Side-chain replacements in a minibinder for a bacterial HNH protein

The target is a bacterial HNH endonuclease signature motif containing protein.

Target sequence: MSNAWKIPKEIERLVLERDKSCVYCGCEFSTIERAKKKSWEHIINDIRITTLDNIALCCIGCNASKGSKDLVTWFYSDNAIKRGVSINTISDIVKSQLTK

Starting binder sequence: DKLYNLFGFMFKMLFQFDDPEDFRAIAKETLEDEELSPEERAAWEVGLKVAPKIEGKTEDEVYEELEAEFEEMMRELEEAAQ

This is the structural model for those sequences.
Amino acid sequence: MSNAWKIPKEIERLVLERDKSCVYCGCEFSTIERAKKKSWEHIINDIRITTLDNIALCCIGCNASKGSKDLVTWFYSDNAIKRGVSINTISDIVKSQLTK
Amino acid sequence: DKLYNLFGFMFKMLFQFDDPEDFRAIAKETLEDEELSPEERAAWEVGLKVAPKIEGKTEDEVYEELEAEFEEMMRELEEAAQ
Repeated sequence: MSNAWKIPKEIERLVLERDKSCVYCGCEFSTIERAKKKSWEHIINDIRITTLDNIALCCIGCNASKGSKDLVTWFYSDNAIKRGVSINTISDIVKSQLTK
Repeated sequence: DKLYNLFGFMFKMLFQFDDPEDFRAIAKETLEDEELSPEERAAWEVGLKVAPKIEGKTEDEVYEELEAEFEEMMRELEEAAQ
């Protein structure tokens, strides 16, 4: 997985260790099912923010669904709800971003 | 900056896939979304136009050619935001 906007390698390592499932919907990552393949996520949608609390792993489906929307707007949207995203599925790093 | 964030998101998505057909499939599914704003729709449509132009290139190669492709993408996004 290449990184043109230079997520620091230390951050990549830490995030791969921290995030074992989609930080949004909680799904197990798949190498076969396209929408469940893992992808790099910027929780605040600004590719310049490459900190440990902004970089995460989510499934492609959630990444595309959220798009360039801010987290709060997307979290409460019908699209996120239809994907099963809720306070019960999101990881701790996402919860912390929602309360800011 | 809304346009910068759209650009950054689309650039990120173009390089998330090992198989360019996966990008195209996800883009087409996303474009069927009724909640998609005109700006987001334009960004995905621009991504579909750009994807074949960068196919087979490394991120470093695209980064070297970055200015021309980014300028085209930004121009099309600005037009869609009007």

All structures and binding outcomes here are computed predictions, and none is an experimental measurement.

Round 1 makes the replacement L6Q in the starting binder, our first template (the best design so far). L6, in helix 1, only grazes the target's S68. With L6Q included, the binder is predicted to track the template closely, so the template stays. Glutamine hydrogen bonds to S68, but such a bond may do little more than replace one with water.

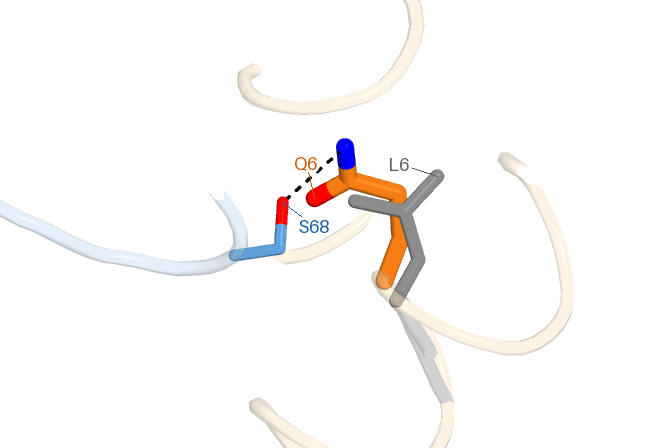
L6Q beside the target's S68, with the old side chain gray, the new one orange and target residues blue. Only one of the repeated predictions is pictured each time, with dashes for its possible hydrogen bonds; the description keeps to bonds found in a majority of the models.

Round 2 tries F9L in helix 1, where F9 rests against the target's N63 and G67. The variant's predicted affinity is lower than the template's, and F9 is retained. Leucine touches G67 and S68 but loses N63. A broad aromatic ring probably covers this patch better than a small branched side chain.

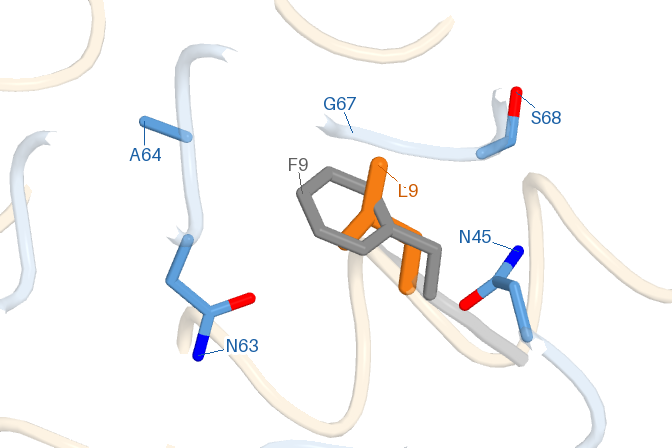
F9L with the target's N45, N63, A64, G67 and S68.

Round 3 tests E40W in helix 3. E40 lies along the target's K69 and forms a salt bridge with it. There is reason to expect much weaker binding, and the replacement is dropped. Tryptophan meets the target's S68 instead, and the binder's M13 loses the target's N63. The likely cost is the charge pair, which a neutral ring cannot supply.

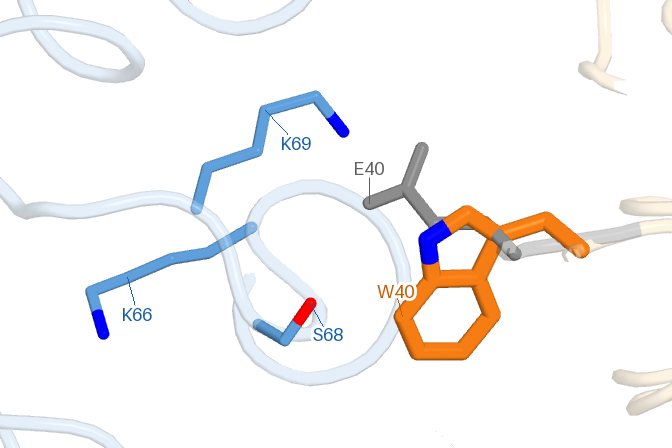
E40W with the target's K66, S68 and K69.

Round 4 makes F7L in helix 1, where F7 contacts the target's W5. The predicted verdict on binding is steady, and the template stands. Leucine makes no lasting contact, and the binder's F11 also leaves W5. Meanwhile the binder's E34 gains hydrogen bonds to the target's S65 and N79, as D33 loses its own to N79. Either these changes offset each other or F7 contributes little.

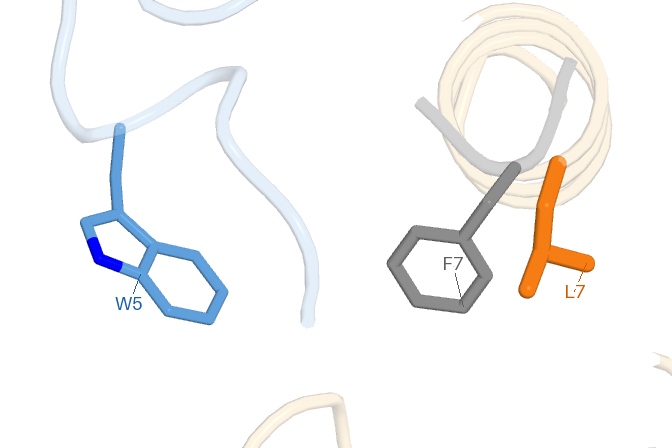
F7L with the target's W5.

Round 5 combines F9L/K12Y/I26L. In helix 1, F9 covers the target's N63 and G67, and K12 forms a salt bridge with its E41; in helix 2, I26 touches its R34 and I60. With these replacements, the binder is predicted to fall far short of the template, and all are discarded. The variant cannot be placed reliably on the target, so its contacts offer no explanation. F9L is unfavorable alone, but the shares of the others are unknown.

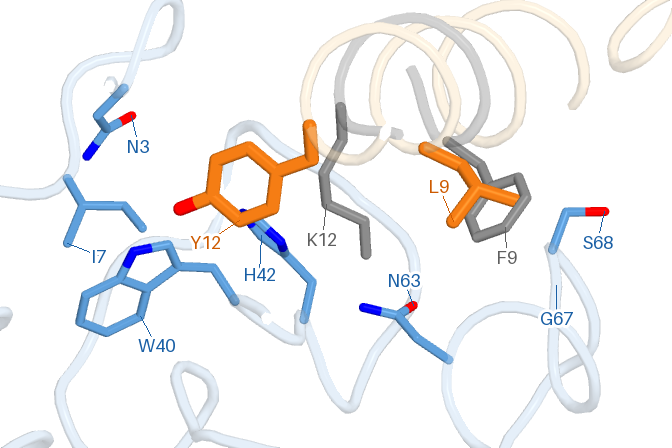
K12Y and F9L, laid onto the earlier design's pose, with the target's N3, I7, W40, H42, N63, G67 and S68.

Round 6 tries G8M in helix 1, where G8 hardly reaches the target's I47. Predicted affinity is higher, and this variant becomes the template. Methionine settles against I47, plausibly burying hydrophobic surface that glycine leaves open; it also generally suits a helix better. Elsewhere, the binder's K12 and I26 gain contact with the target's W5 and A35, respectively.

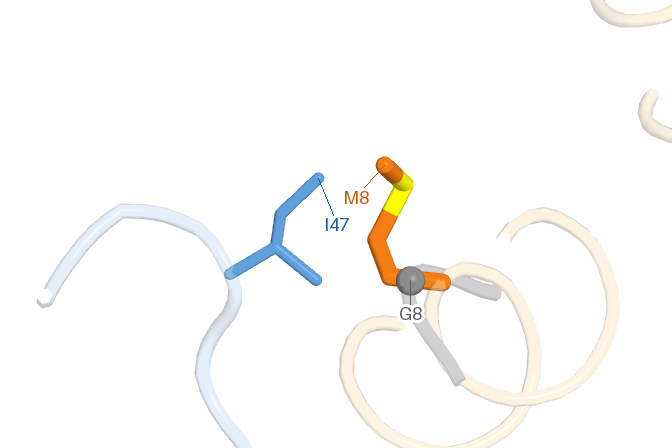
G8M with the target's I47.

Round 7 tests Y4E in helix 1. In the current template, Y4 just brushes the target's R48. We can expect binding to be neither stronger nor weaker, so Y4 stays. Glutamate forms a salt bridge with R48, and nearby contacts shuffle. A charge pair near the end of a helix may be too exposed to water to add much.

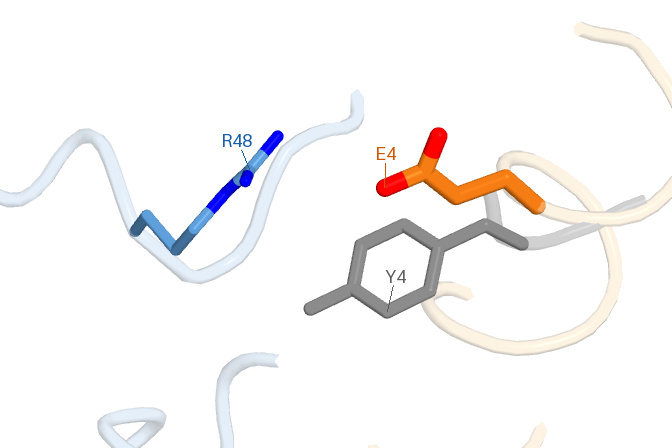
Y4E with the target's R48.

Round 8 makes M13F in helix 1, where M13 lies against the target's N63 and A64. Binding is predicted to improve, and M13F joins G8M in the template. Phenylalanine keeps those contacts and reaches the target's I60, probably filling the site more completely with its rigid, nonpolar ring. The binder's K12 also trades its salt bridge to the target's E41 for a hydrogen bond to H42.

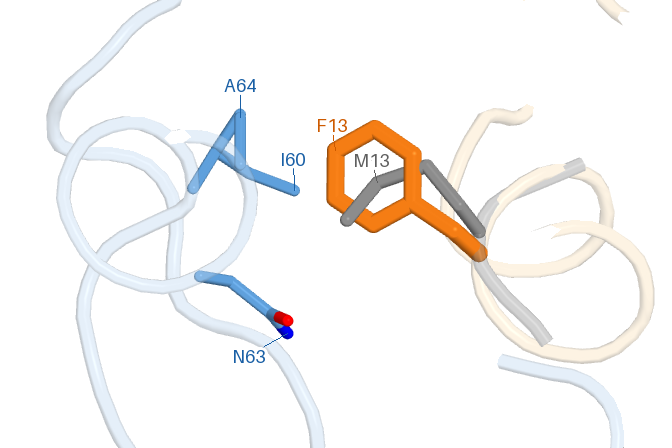
M13F with the target's I60, N63 and A64.

Round 9 tries L36E in the loop after helix 2, where L36 has slight contact with the target's K69. As long as L36E is included, the binder is expected to underperform the template, so it is set aside. Glutamate does form a salt bridge with K69, but the binder's E34 loses its hydrogen bonds to the target's S65 and N79, while D33 and E35 take up N79. Another negative charge may unsettle this already acidic loop.

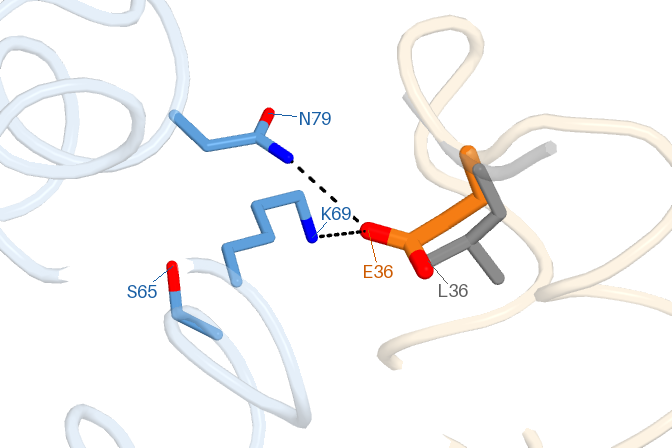
L36E with the target's S65, K69 and N79.

Round 10 combines L6F/F9I/A25M. L6 skims the target's S68, F9 spans its N63, G67 and S68, and A25, in helix 2, touches its R34. Predicted affinity is far lower, and the template is unchanged. F6 lies against S68 and M25 still meets R34, but I9 retains only S68, and the binder's F13 loses the target's I60. Losing the ring at position 9 is a plausible cause, given round 2, though no replacement is isolated here.

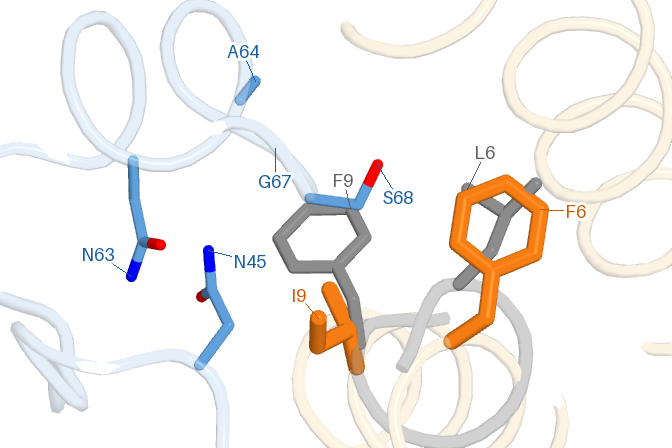
F9I and L6F with the target's N45, N63, A64, G67 and S68.

Round 11 tests D33Q in helix 2, where D33 makes marginal contact with the target's K82. There is reason to expect little change in binding, and D33 remains. Glutamine finds no stable partner on the target, which suggests that this charge contributes little.

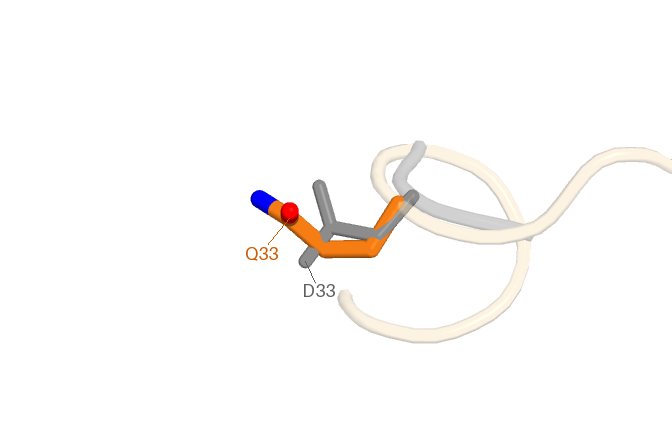
D33Q, with no target residue close enough to be drawn.

Round 12 makes E59W in helix 4, where E59 touches the target's A4. The computed verdict is that binding worsens, so E59 stays. Tryptophan reaches the target's W5 and I47 as well as A4, yet the binder's distant E34 loses its contacts with the target's S65 and R83. The bulky ring may shift the whole binder, gaining on one side at the other's expense.

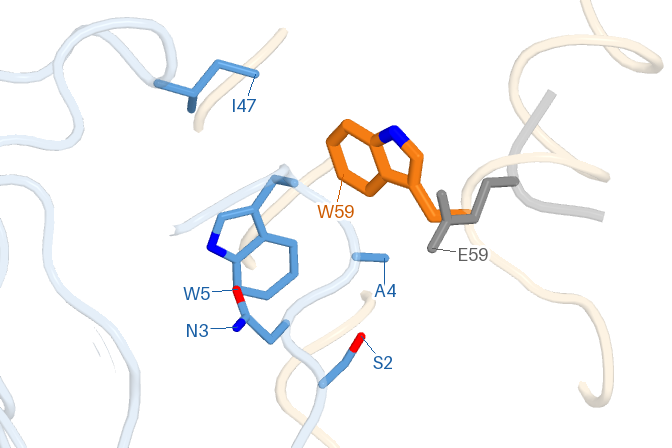
E59W with the target's S2, N3, A4, W5 and I47.

Round 13 tries Q16Y in helix 1. Q16 nestles against the target's W5, S39 and W40 and hydrogen bonds to the W40 backbone. With Q16Y, the binder is predicted to underperform the template by a wide margin, and Q16 is kept. Tyrosine preserves the backbone bond and exchanges W5 for I60, while the binder's F9 and E34 lose the target's S68 and S65, respectively. The ring is probably too large to fit without displacing the binder.

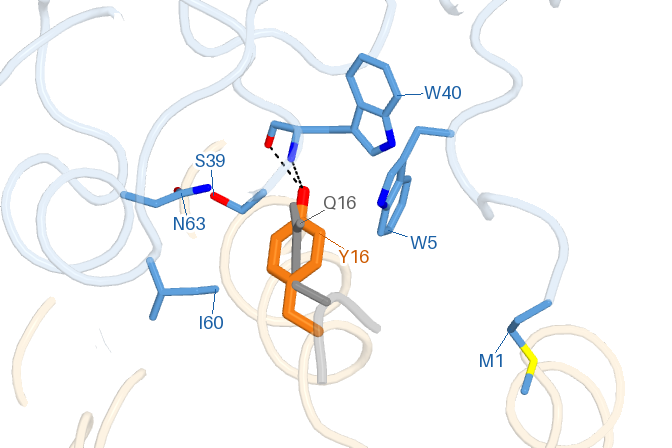
Q16Y with the target's M1, W5, S39, W40, I60 and N63.

Round 14 combines F9W/K12F/V46A. F9 covers the target's N63, G67 and S68; K12 touches its W5 and I47 and hydrogen bonds to its H42; V46, in helix 3, has no lasting target contact. Predicted affinity is higher, and all three enter the template. W9 hydrogen bonds to N63 and lies over the target's A64, G67 and S68. F12 sits among W5, W40 and H42, an aromatic setting that should suit it, while A46 remains off the interface. The new rings are the likeliest contributors, but no replacement can be credited individually.

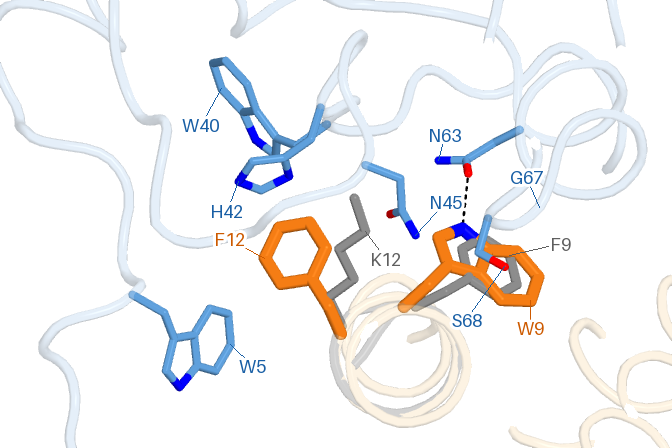
F9W and K12F with the target's W5, W40, H42, N45, N63, G67 and S68.

Round 15 tests N5G in helix 1, where N5 hydrogen bonds to the backbone of the target's N45. Binding is expected to be about as strong as before, and the template holds. Glycine bonds to N45 through its own backbone, which may explain why the side chain is dispensable. The binder's M8 also loses the target's I47 without an evident penalty, so that contact may be only part of its value.

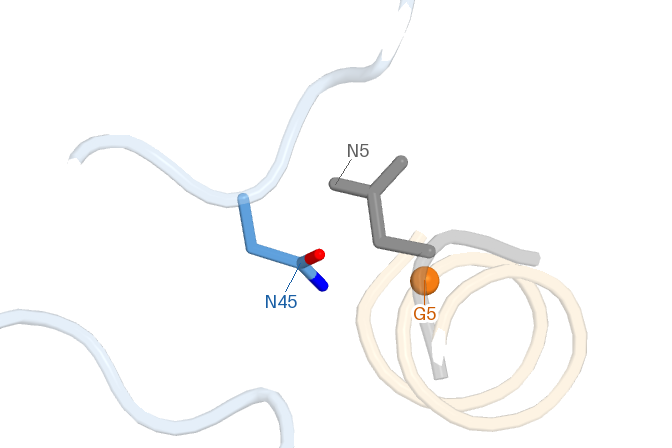
N5G with the target's N45.

Round 16 makes F13Q in helix 1, where F13 contacts the target's I60, N63 and A64. The predicted verdict is worsened binding, and F13 is retained. Glutamine only grazes N63, and the binder's W9 trades its hydrogen bond to N63 for one to the target's G67 backbone. Together with round 8, this suggests that the site needs nonpolar bulk reaching I60.

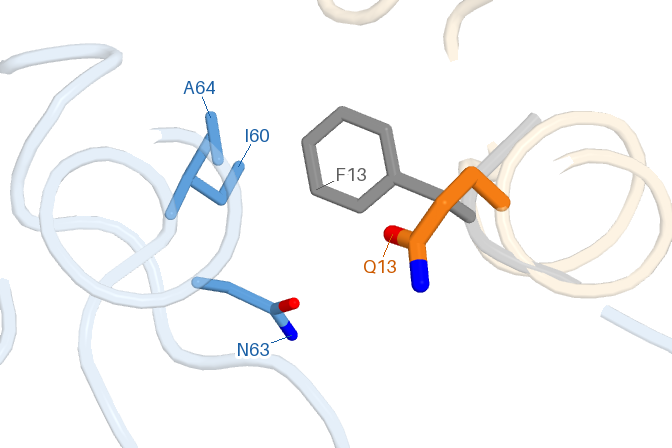
F13Q with the target's I60, N63 and A64.

Round 17 combines N5G/F15L/A43G. N5 bonds to the target's N45 backbone, while F15 in helix 1 and A43 in helix 3 have no persistent target contact. With these included, the binder is predicted to match the template closely, and none is adopted. G5 again bonds to N45 through its backbone, and L15 and G43 stay off the interface, which probably explains the tolerance.

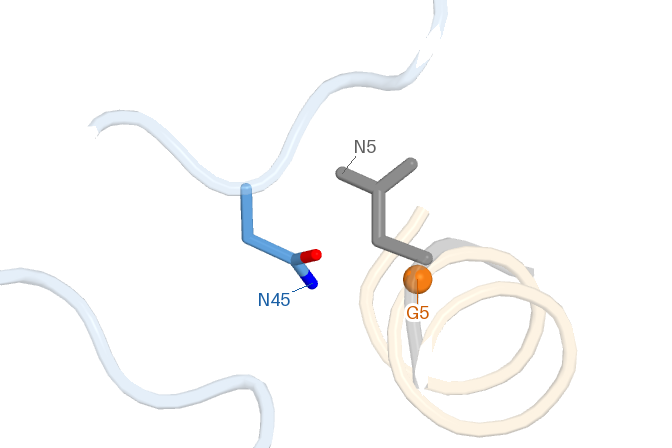
N5G with the target's N45.

The best design overall is the template from round 14, carrying G8M/F9W/K12F/M13F/V46A. It is predicted to bind far better than the starting design, with a confidently modelled interface.

Final binder sequence: DKLYNLFMWMFFFLFQFDDPEDFRAIAKETLEDEELSPEERAAWEAGLKVAPKIEGKTEDEVYEELEAEFEEMMRELEEAAQ

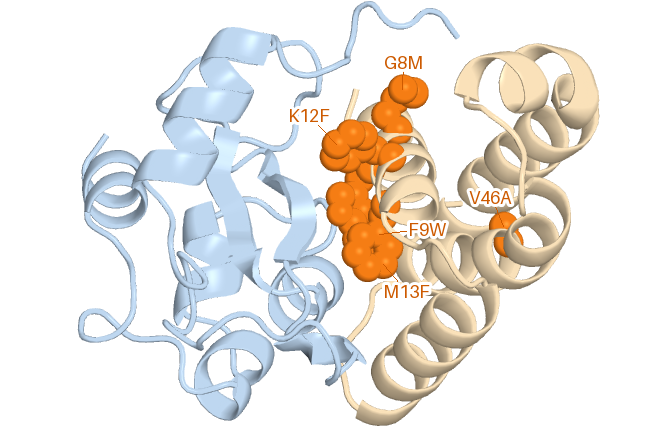
The final complex, with the target pale blue, the binder pale orange and side chains that differ from the start as orange spheres.

For this target, the predictions favor a binder whose first helix presents large, mostly nonpolar side chains. They favor methionine at binder position 8, beside the target's M1 and I47, and phenylalanine at 13, against I60, N63 and A64. Position 9 appears to need an aromatic ring over the target's N63 to S68 stretch. Tryptophan there and phenylalanine at 12, among the target's W5, W40 and H42, are supported only as part of a combination.

The predictions also favor keeping particular polar residues: the binder's Q16 at the target's W40 backbone, and its E40 paired with the target's K69. The binder's E34 contacts with the target's S65, N79 and R83 seem worth protecting, since several less favorable variants lose some of them. Binder positions 4, 5, 6, 7 and 33 tolerate the single replacements tried, without predicted gain. The changes to avoid are leucine at 9, glutamine at 13, glutamate at 36, and the bulky rings tried at 16, 40 and 59.